The target is small ribosomal subunit protein bS20 from an unclassified Verrucomicrobiota bacterium: MANTRSAEKQARGAVRRRAVNTVVKKAVKTSEKTIRTLVKAGKKDEAAKLLSKFQSDIDRAAKKGVVHKNKASRQKARVAALLKTTK

The starting design is a 92-residue minibinder: SEELRREVERYLRRARRLRRELERRIRELRRRRYSGRERRRIEQIIAIMAFFADQLKYHIEVLDKLDEEAQRAVIEIIREFREDVREFLRQN

Backbone model:
Amino acid sequence: MANTRSAEKQARGAVRRRAVNTVVKKAVKTSEKTIRTLVKAGKKDEAAKLLSKFQSDIDRAAKKGVVHKNKASRQKARVAALLKTTK
Amino acid sequence: SEELRREVERYLRRARRLRRELERRIRELRRRRYSGRERRRIEQIIAIMAFFADQLKYHIEVLDKLDEEAQRAVIEIIREFREDVREFLRQN
Repeated sequence: MANTRSAEKQARGAVRRRAVNTVVKKAVKTSEKTIRTLVKAGKKDEAAKLLSKFQSDIDRAAKKGVVHKNKASRQKARVAALLKTTK
Repeated sequence: SEELRREVERYLRRARRLRRELERRIRELRRRRYSGRERRRIEQIIAIMAFFADQLKYHIEVLDKLDEEAQRAVIEIIREFREDVREFLRQN
């Protein structure tokens, strides 16, 4: 394996890791935005359903090491707080 | 509005297609055997794809239940999300 190919492989790995971290962060933000929109629209039952699935999904991701357990717990708490604010 | 109704249908079609693609890729990945380090990485990718598929499922299910103002907001959220999912699929 030539040095150039090894450097290219390492670069692809780093790009993939950054893309995974970015996509996971955006997916968490997507859930938060949608839950906020549903609460504002008076659709708390639908927001609760999405929250429940989000919690299950982020727990599964944390178990597989996609996101650190402490970060997963903070994200779950932040999203859950959206349902406690009634307007 | 007739314009919004066509837009909603377009997003539903695209979201359903993307969800099916995610589910297909998950099945393909699960059929193969992997080494220890690669196995952990593949399990992480599957977890992410499953997360994306579930998010698409719930956004699809909720969109028909919303008034026009909420539909417009959710469609924009879905549009950004779909772009991220497609980027992830291209790389994995």

The site is mostly helical. It offers nonpolar side chains, including target V20, V23, A27, L38, L50 and F54, among charged ones such as target R16, K26, K53, D57, R60 and K64. The binder meets this surface with its second and third helices and the loop between them. All structures and outcomes here are computed predictions, and none has been tested by experiment.

The first design carries R41Q, Q44D, A70L and I77S, and it is predicted to bind far worse than the start. Originally, binder R41 lies against target R16, and binder Q44 hydrogen bonds to the backbone of target K64 and G65. On helix 3, binder A70 grazes target T37 and A41, while binder I77 rests on target T30 and K33. The altered binder cannot be placed reliably, so there are no new contacts to compare, and no single substitution can be blamed. The start remains the current lead.

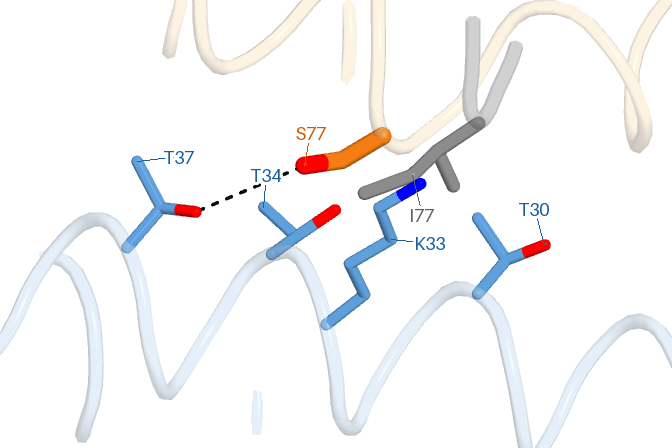
I77S is shown with the old side chain in gray, the new one in orange, and target T30, K33, T34 and T37 in blue. Dashes in these pictures mark polar contacts in a single prediction; only those that persist from model to model count as bonds in the text.

Y58G, on helix 2, is predicted to boost binding. The tyrosine lies against target L50 and K53, which glycine hardly reaches, and the binder shifts. Binder F51 gains contact with target A61, binder Q55 hydrogen bonds to target D57, and a backbone hydrogen bond links binder D54 with target K53, although binder Q44 loses its bonds to the target backbone. Glycine usually destabilizes a helix, so the gain may come from a better seating once the ring is gone. This design becomes the current lead.

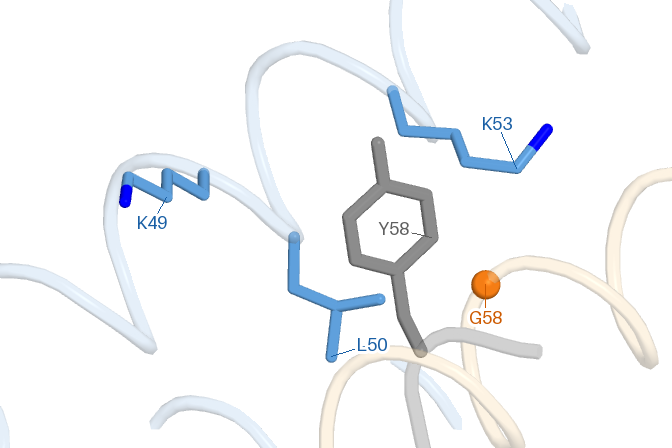
Y58G is shown beside target K49, L50 and K53.

With I42K, I45Y, G58W and A73H, predicted affinity falls sharply. Binder position 42 still has no lasting contact, binder Y45 only brushes target R16, and binder position 73 stays at the edge of target T37. The tryptophan restores packing against target L50 and K53, but the binder shifts again, losing its F51 contact with target A61 and the backbone bond between its D54 and target K53. This fits the idea that a large ring at 58 hinders seating, though the other substitutions may contribute.

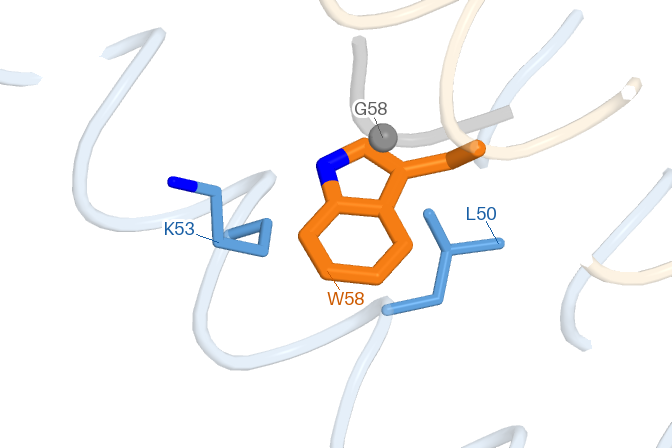
G58W is shown with target L50 and K53.

A47V with D54S leaves predicted binding about the same. On helix 2, valine extends the alanine's contact with target K64 to target A61 and V66. Serine replaces a like-charge pairing with target D57 by a hydrogen bond, but gives up the aspartate's salt bridge to target R60. Gains and losses may cancel, and neither substitution is kept from this design.

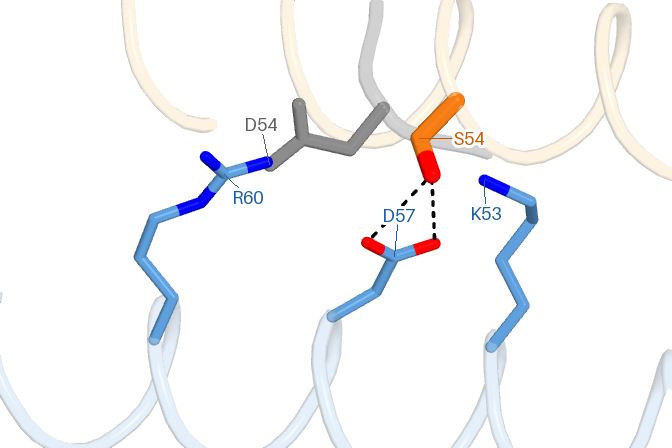
D54S is shown among target K53, D57 and R60.

The combination of R41Y, F52L, V62Y and V74S comes out level with the current lead. Binder Y41 lies against target R16 without the arginine's charge repulsion, and binder L52 keeps the phenylalanine's contact with target V23. Binder Y62 retains target L50 but loses target L38, while binder S74 trades packing on target T34 for glancing contact with target T37 and L38. The current lead still carries only Y58G.

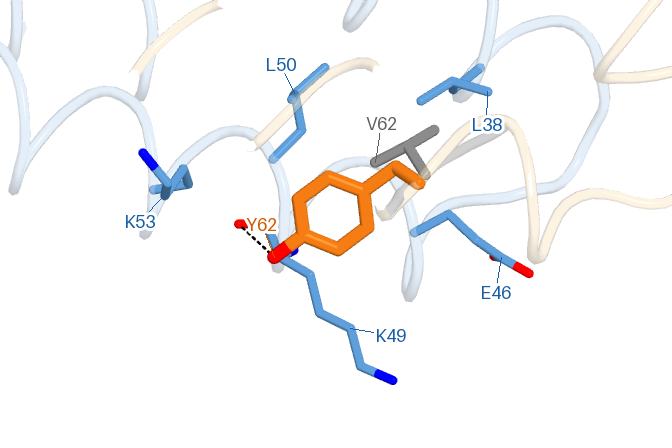
V62Y is shown with target L38, E46, K49, L50 and K53.

L29K and Q44Y together are predicted to weaken binding greatly. In the current lead, binder L29 on helix 1 has no lasting target contact, and binder Q44 sits lightly against the target loop at G65 and V66. No dependable arrangement emerges for the new complex. Lysine might disturb the binder's own fold, or tyrosine might crowd the loop, but this design cannot separate the two.

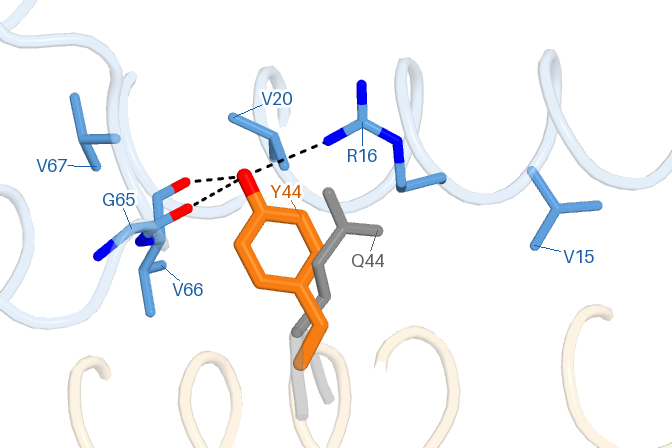
Q44Y is shown near target R16, V20, G65 and V66.

F81M alone comes out behind in the prediction. On helix 3, the phenylalanine covers target A27 and T30, whereas methionine reaches only T30. New contacts elsewhere, including a salt bridge from binder E80 to target K33, do not make up the difference. A broad, rigid ring probably covers these small target side chains better than a flexible chain does, and binder F81 stays.

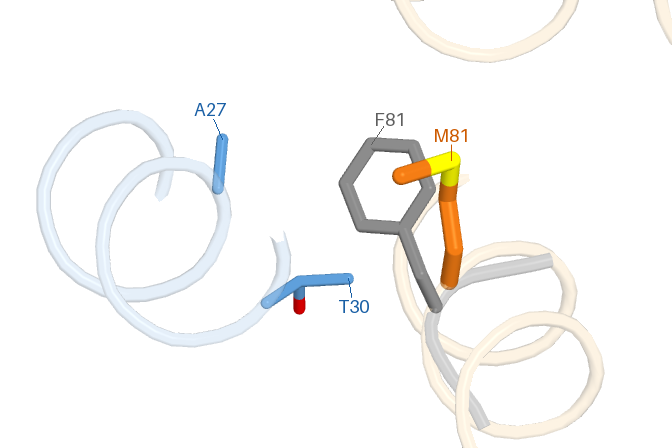
F81M is shown with target A27 and T30.

Predicted affinity rises with R41E, A47V, A50E and F52L, all on helix 2. Reversing the charge at binder position 41 turns repulsion from target R16 into a salt bridge. Binder E50 forms another with target K64, where alanine had no lasting contact. Binder V47 spreads across target A61, K64 and V66, and binder L52 stays on target V23. Since A47V and F52L have appeared in designs with no net change, the glutamates facing basic residues are the likelier cause, though neither is isolated. All four join Y58G in the current lead.

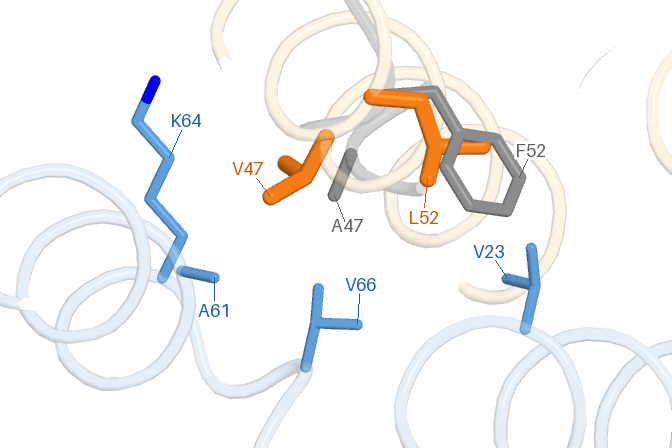
A47V and F52L are shown with target V23, A61, K64 and V66.

A design with E38N, F51N, D67L and F88L falls far behind in the prediction. In the current lead, binder E38 and D67 form salt bridges with target R16 and K43, respectively. Binder F51 nestles against target A27, D57 and I58, and binder F88 covers target A19, V20 and V23. The new complex is too uncertain for its contacts to be read. Removing both charge pairing and aromatic packing plausibly explains the loss, but the share of each is unknown.

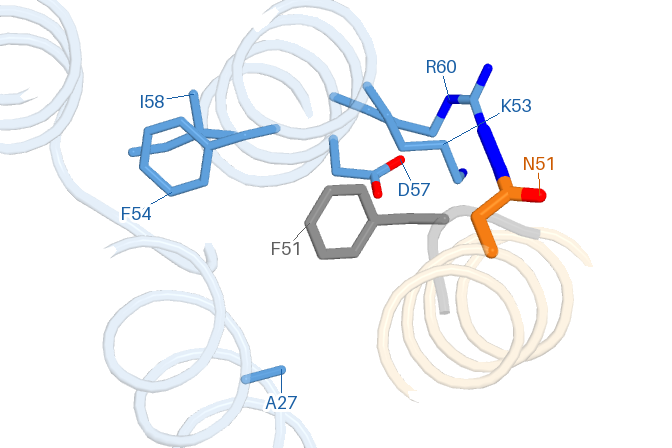
F51N is shown with target A27, F54, D57 and I58.

R37P, I45V, L52T and D54K make little difference to predicted binding. Binder position 37 stays off the interface, binder V45 leaves target R16 and grazes target V20, and binder T52 still meets target V23. Lysine at binder position 54 removes the repulsion from target D57 but faces target R60 with a like charge. With opposite charges so near each other on the target, either charge at 54 seems to be a compromise. The current lead is unchanged.

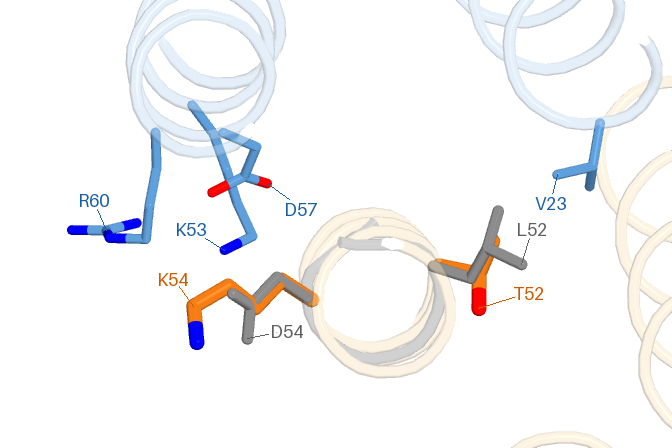
D54K and L52T are shown with target V23, K53, D57 and R60.

With I48A, predicted affinity holds steady. The isoleucine on helix 2 contacts target V20 and V66, and alanine keeps only V20. New contacts elsewhere, such as binder F51 against target A61, may compensate. The larger side chain appears dispensable, but the substitution is not adopted here.

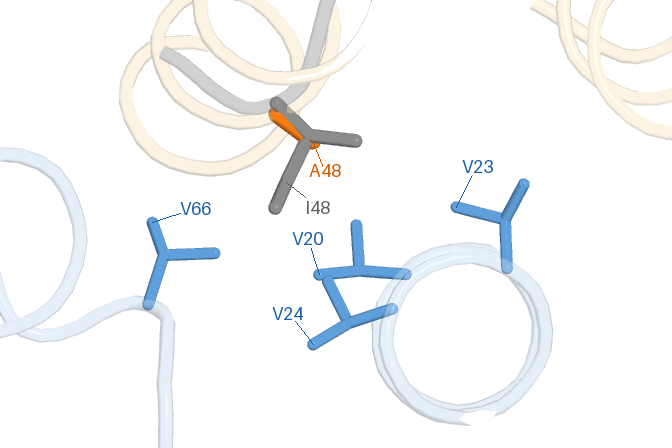
I48A is shown among target V20, V23, V24 and V66.

Q91A has no clear effect on predicted binding and is not kept. The glutamine, near the end of helix 3, only skims target A19, and alanine makes no lasting contact. There is probably little to lose at this edge.

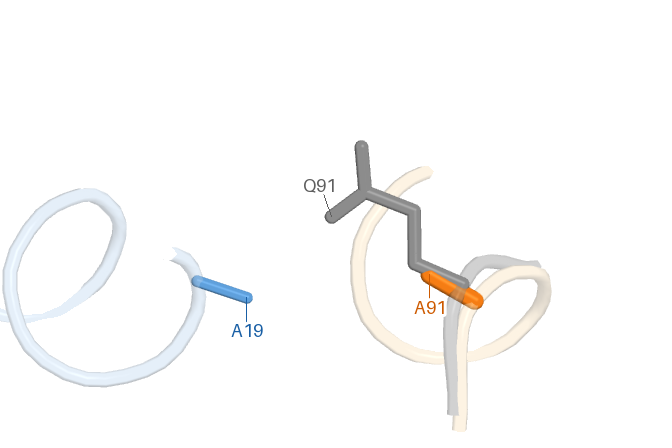
Q91A is shown beside target A19.

D54S by itself is predicted to bind about as well as the current lead. Serine hydrogen bonds to target K53 and D57, shedding both the aspartate's repulsion from target D57 and its salt bridge with target R60. Seen in isolation, this looks like an even trade, and binder D54 remains.

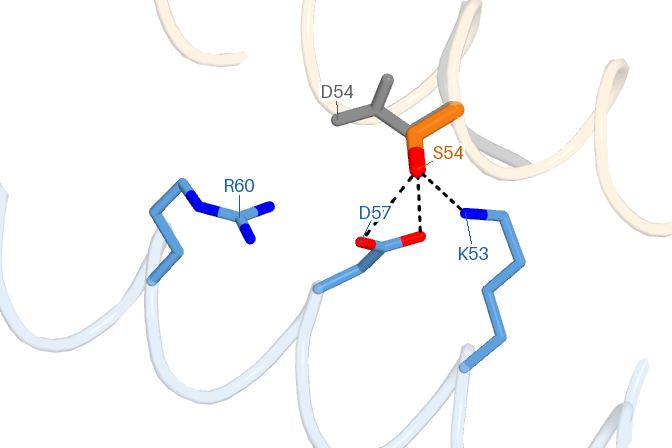
D54S is shown with target K53, D57 and R60.

Combining D54S, H59Q, A73E and F81M is predicted to diminish binding. Binder S54 hydrogen bonds to target D57. Binder positions 59 and 73, previously in only light contact, gain polar partners: Q59 bonds to target T34, and E73 to target T37 and K40. Binder M81, however, keeps only target T30, losing the ring's contact with target K26 and A27. F81M is the likeliest cause, since it also comes out behind alone, and the design is set aside.

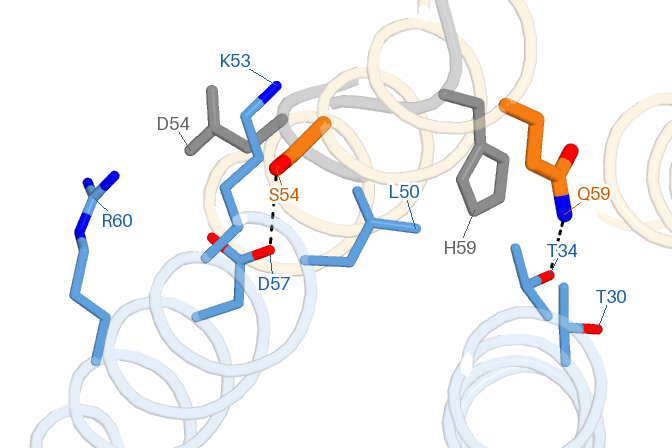
D54S and H59Q are shown with target T30, T34, L50, K53, D57 and R60.

I45T with I48A comes out ahead in the prediction. Threonine only brushes target R16 and V20, where isoleucine lay against R16, and alanine again keeps target V20 while losing V66. Elsewhere, binder I42 reaches target R16, binder Q44 bonds to the backbone of target K64, and binder E50 pairs with target R60, although binder E38 loses its bridge to target R16. Smaller side chains may let this stretch of helix 2 settle more favorably. As I48A alone changes little, the gain seems to need I45T, by itself or in combination. Both enter the current lead.

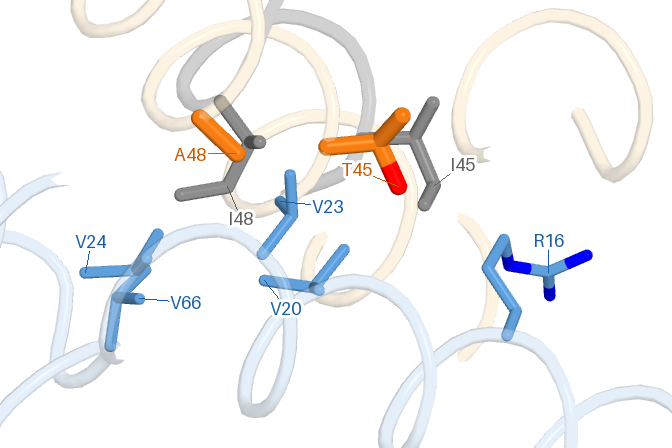
I48A and I45T are shown with target R16, V20, V23, V24 and V66.

E80I leaves predicted affinity essentially where it is. The glutamate on helix 3 has only marginal contact with target K33, and isoleucine finds no lasting partner. The position appears to contribute little, and the current lead keeps E80.

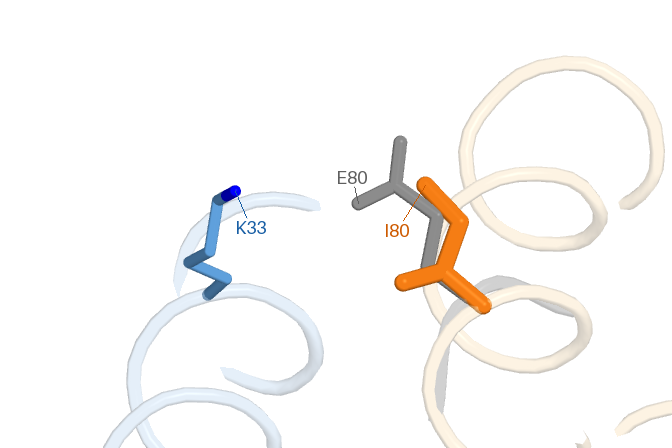
E80I is shown beside target K33.

The design carrying Q55R, A70E, E80Y and F88L is predicted to bind worse. Binder R55 keeps the glutamine's hydrogen bond to target S31 and forms a salt bridge with target D57. Binder E70 turns a packing contact with target K43 into a salt bridge, and binder Y80 has no lasting contact. Binder L88 holds target A19 and V20 but loses V23, and binder A48 comes away from target V20. Poorer coverage of this nonpolar patch may outweigh the new charge pairs, but the contacts do not settle the cause. None of these substitutions is kept.

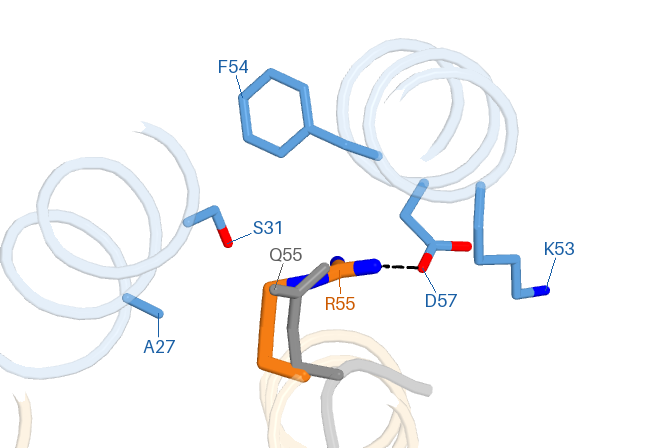
Q55R is shown with target A27, S31, K53, F54 and D57.

E41D ties with the current lead in the prediction. Glutamate bridges to both target R16 and R17, while the shorter aspartate pairs only with R17. Either acid seems adequate beside these arginines, and binder E41 stays.

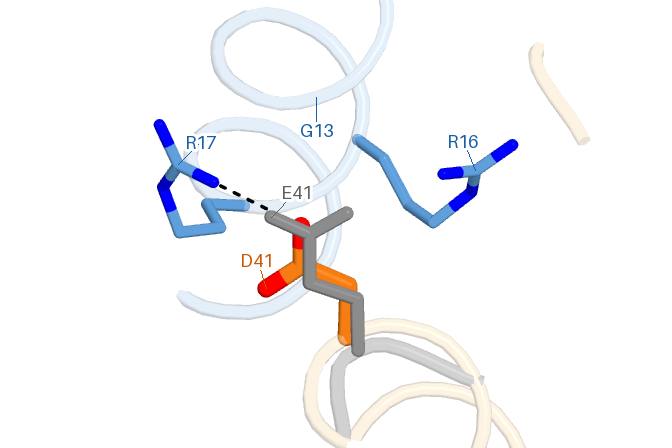
E41D is shown with target G13, R16 and R17.

The best design overall carries R41E, I45T, A47V, I48A, A50E, F52L and Y58G. It is predicted to bind far better than the start, and its interface is modelled with confidence.

Its sequence is: SEELRREVERYLRRARRLRRELERRIRELRRRRYSGRERREIEQTIVAMEFLADQLKGHIEVLDKLDEEAQRAVIEIIREFREDVREFLRQN

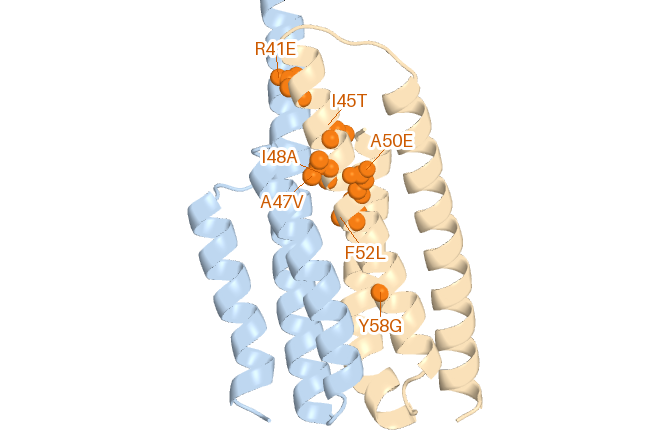
The whole final complex is shown with the target in pale blue, the binder in pale orange, and the side chains that differ from the start as orange spheres.

For this target, the predictions favor a nonpolar center on binder helices 2 and 3. Binder F81 over target A27 and T30 has the most direct support. Binder F51, against target V24, A27, F54 and I58, and binder F88, over target A19, V20 and V23, also appear to carry the interface, although they are only replaced alongside other residues. Binder V47 adds packing against target A61 and K64, binder Q55 supplies hydrogen bonds to target S31 and D57, and binder position 52 reaches target V23 with phenylalanine, leucine or threonine.

Around that center, the predictions favor acidic side chains facing the target's basic ones: binder 41 near target R16 and R17, and binder 50 near target R60 and K64, with binder D67 and D84 retained opposite target K43 and K26. They also favor little bulk in places, with glycine at binder 58 and the threonine and alanine pair at 45 and 48. Binder positions 54, 80 and 91 tolerate the substitutions tried. The predictions argue against a large ring at binder 58, against methionine at 81 and, less certainly, against replacing binder Q44, F51 or F88. In these designs, added polar contacts do not make up for lost aromatic packing on helix 3.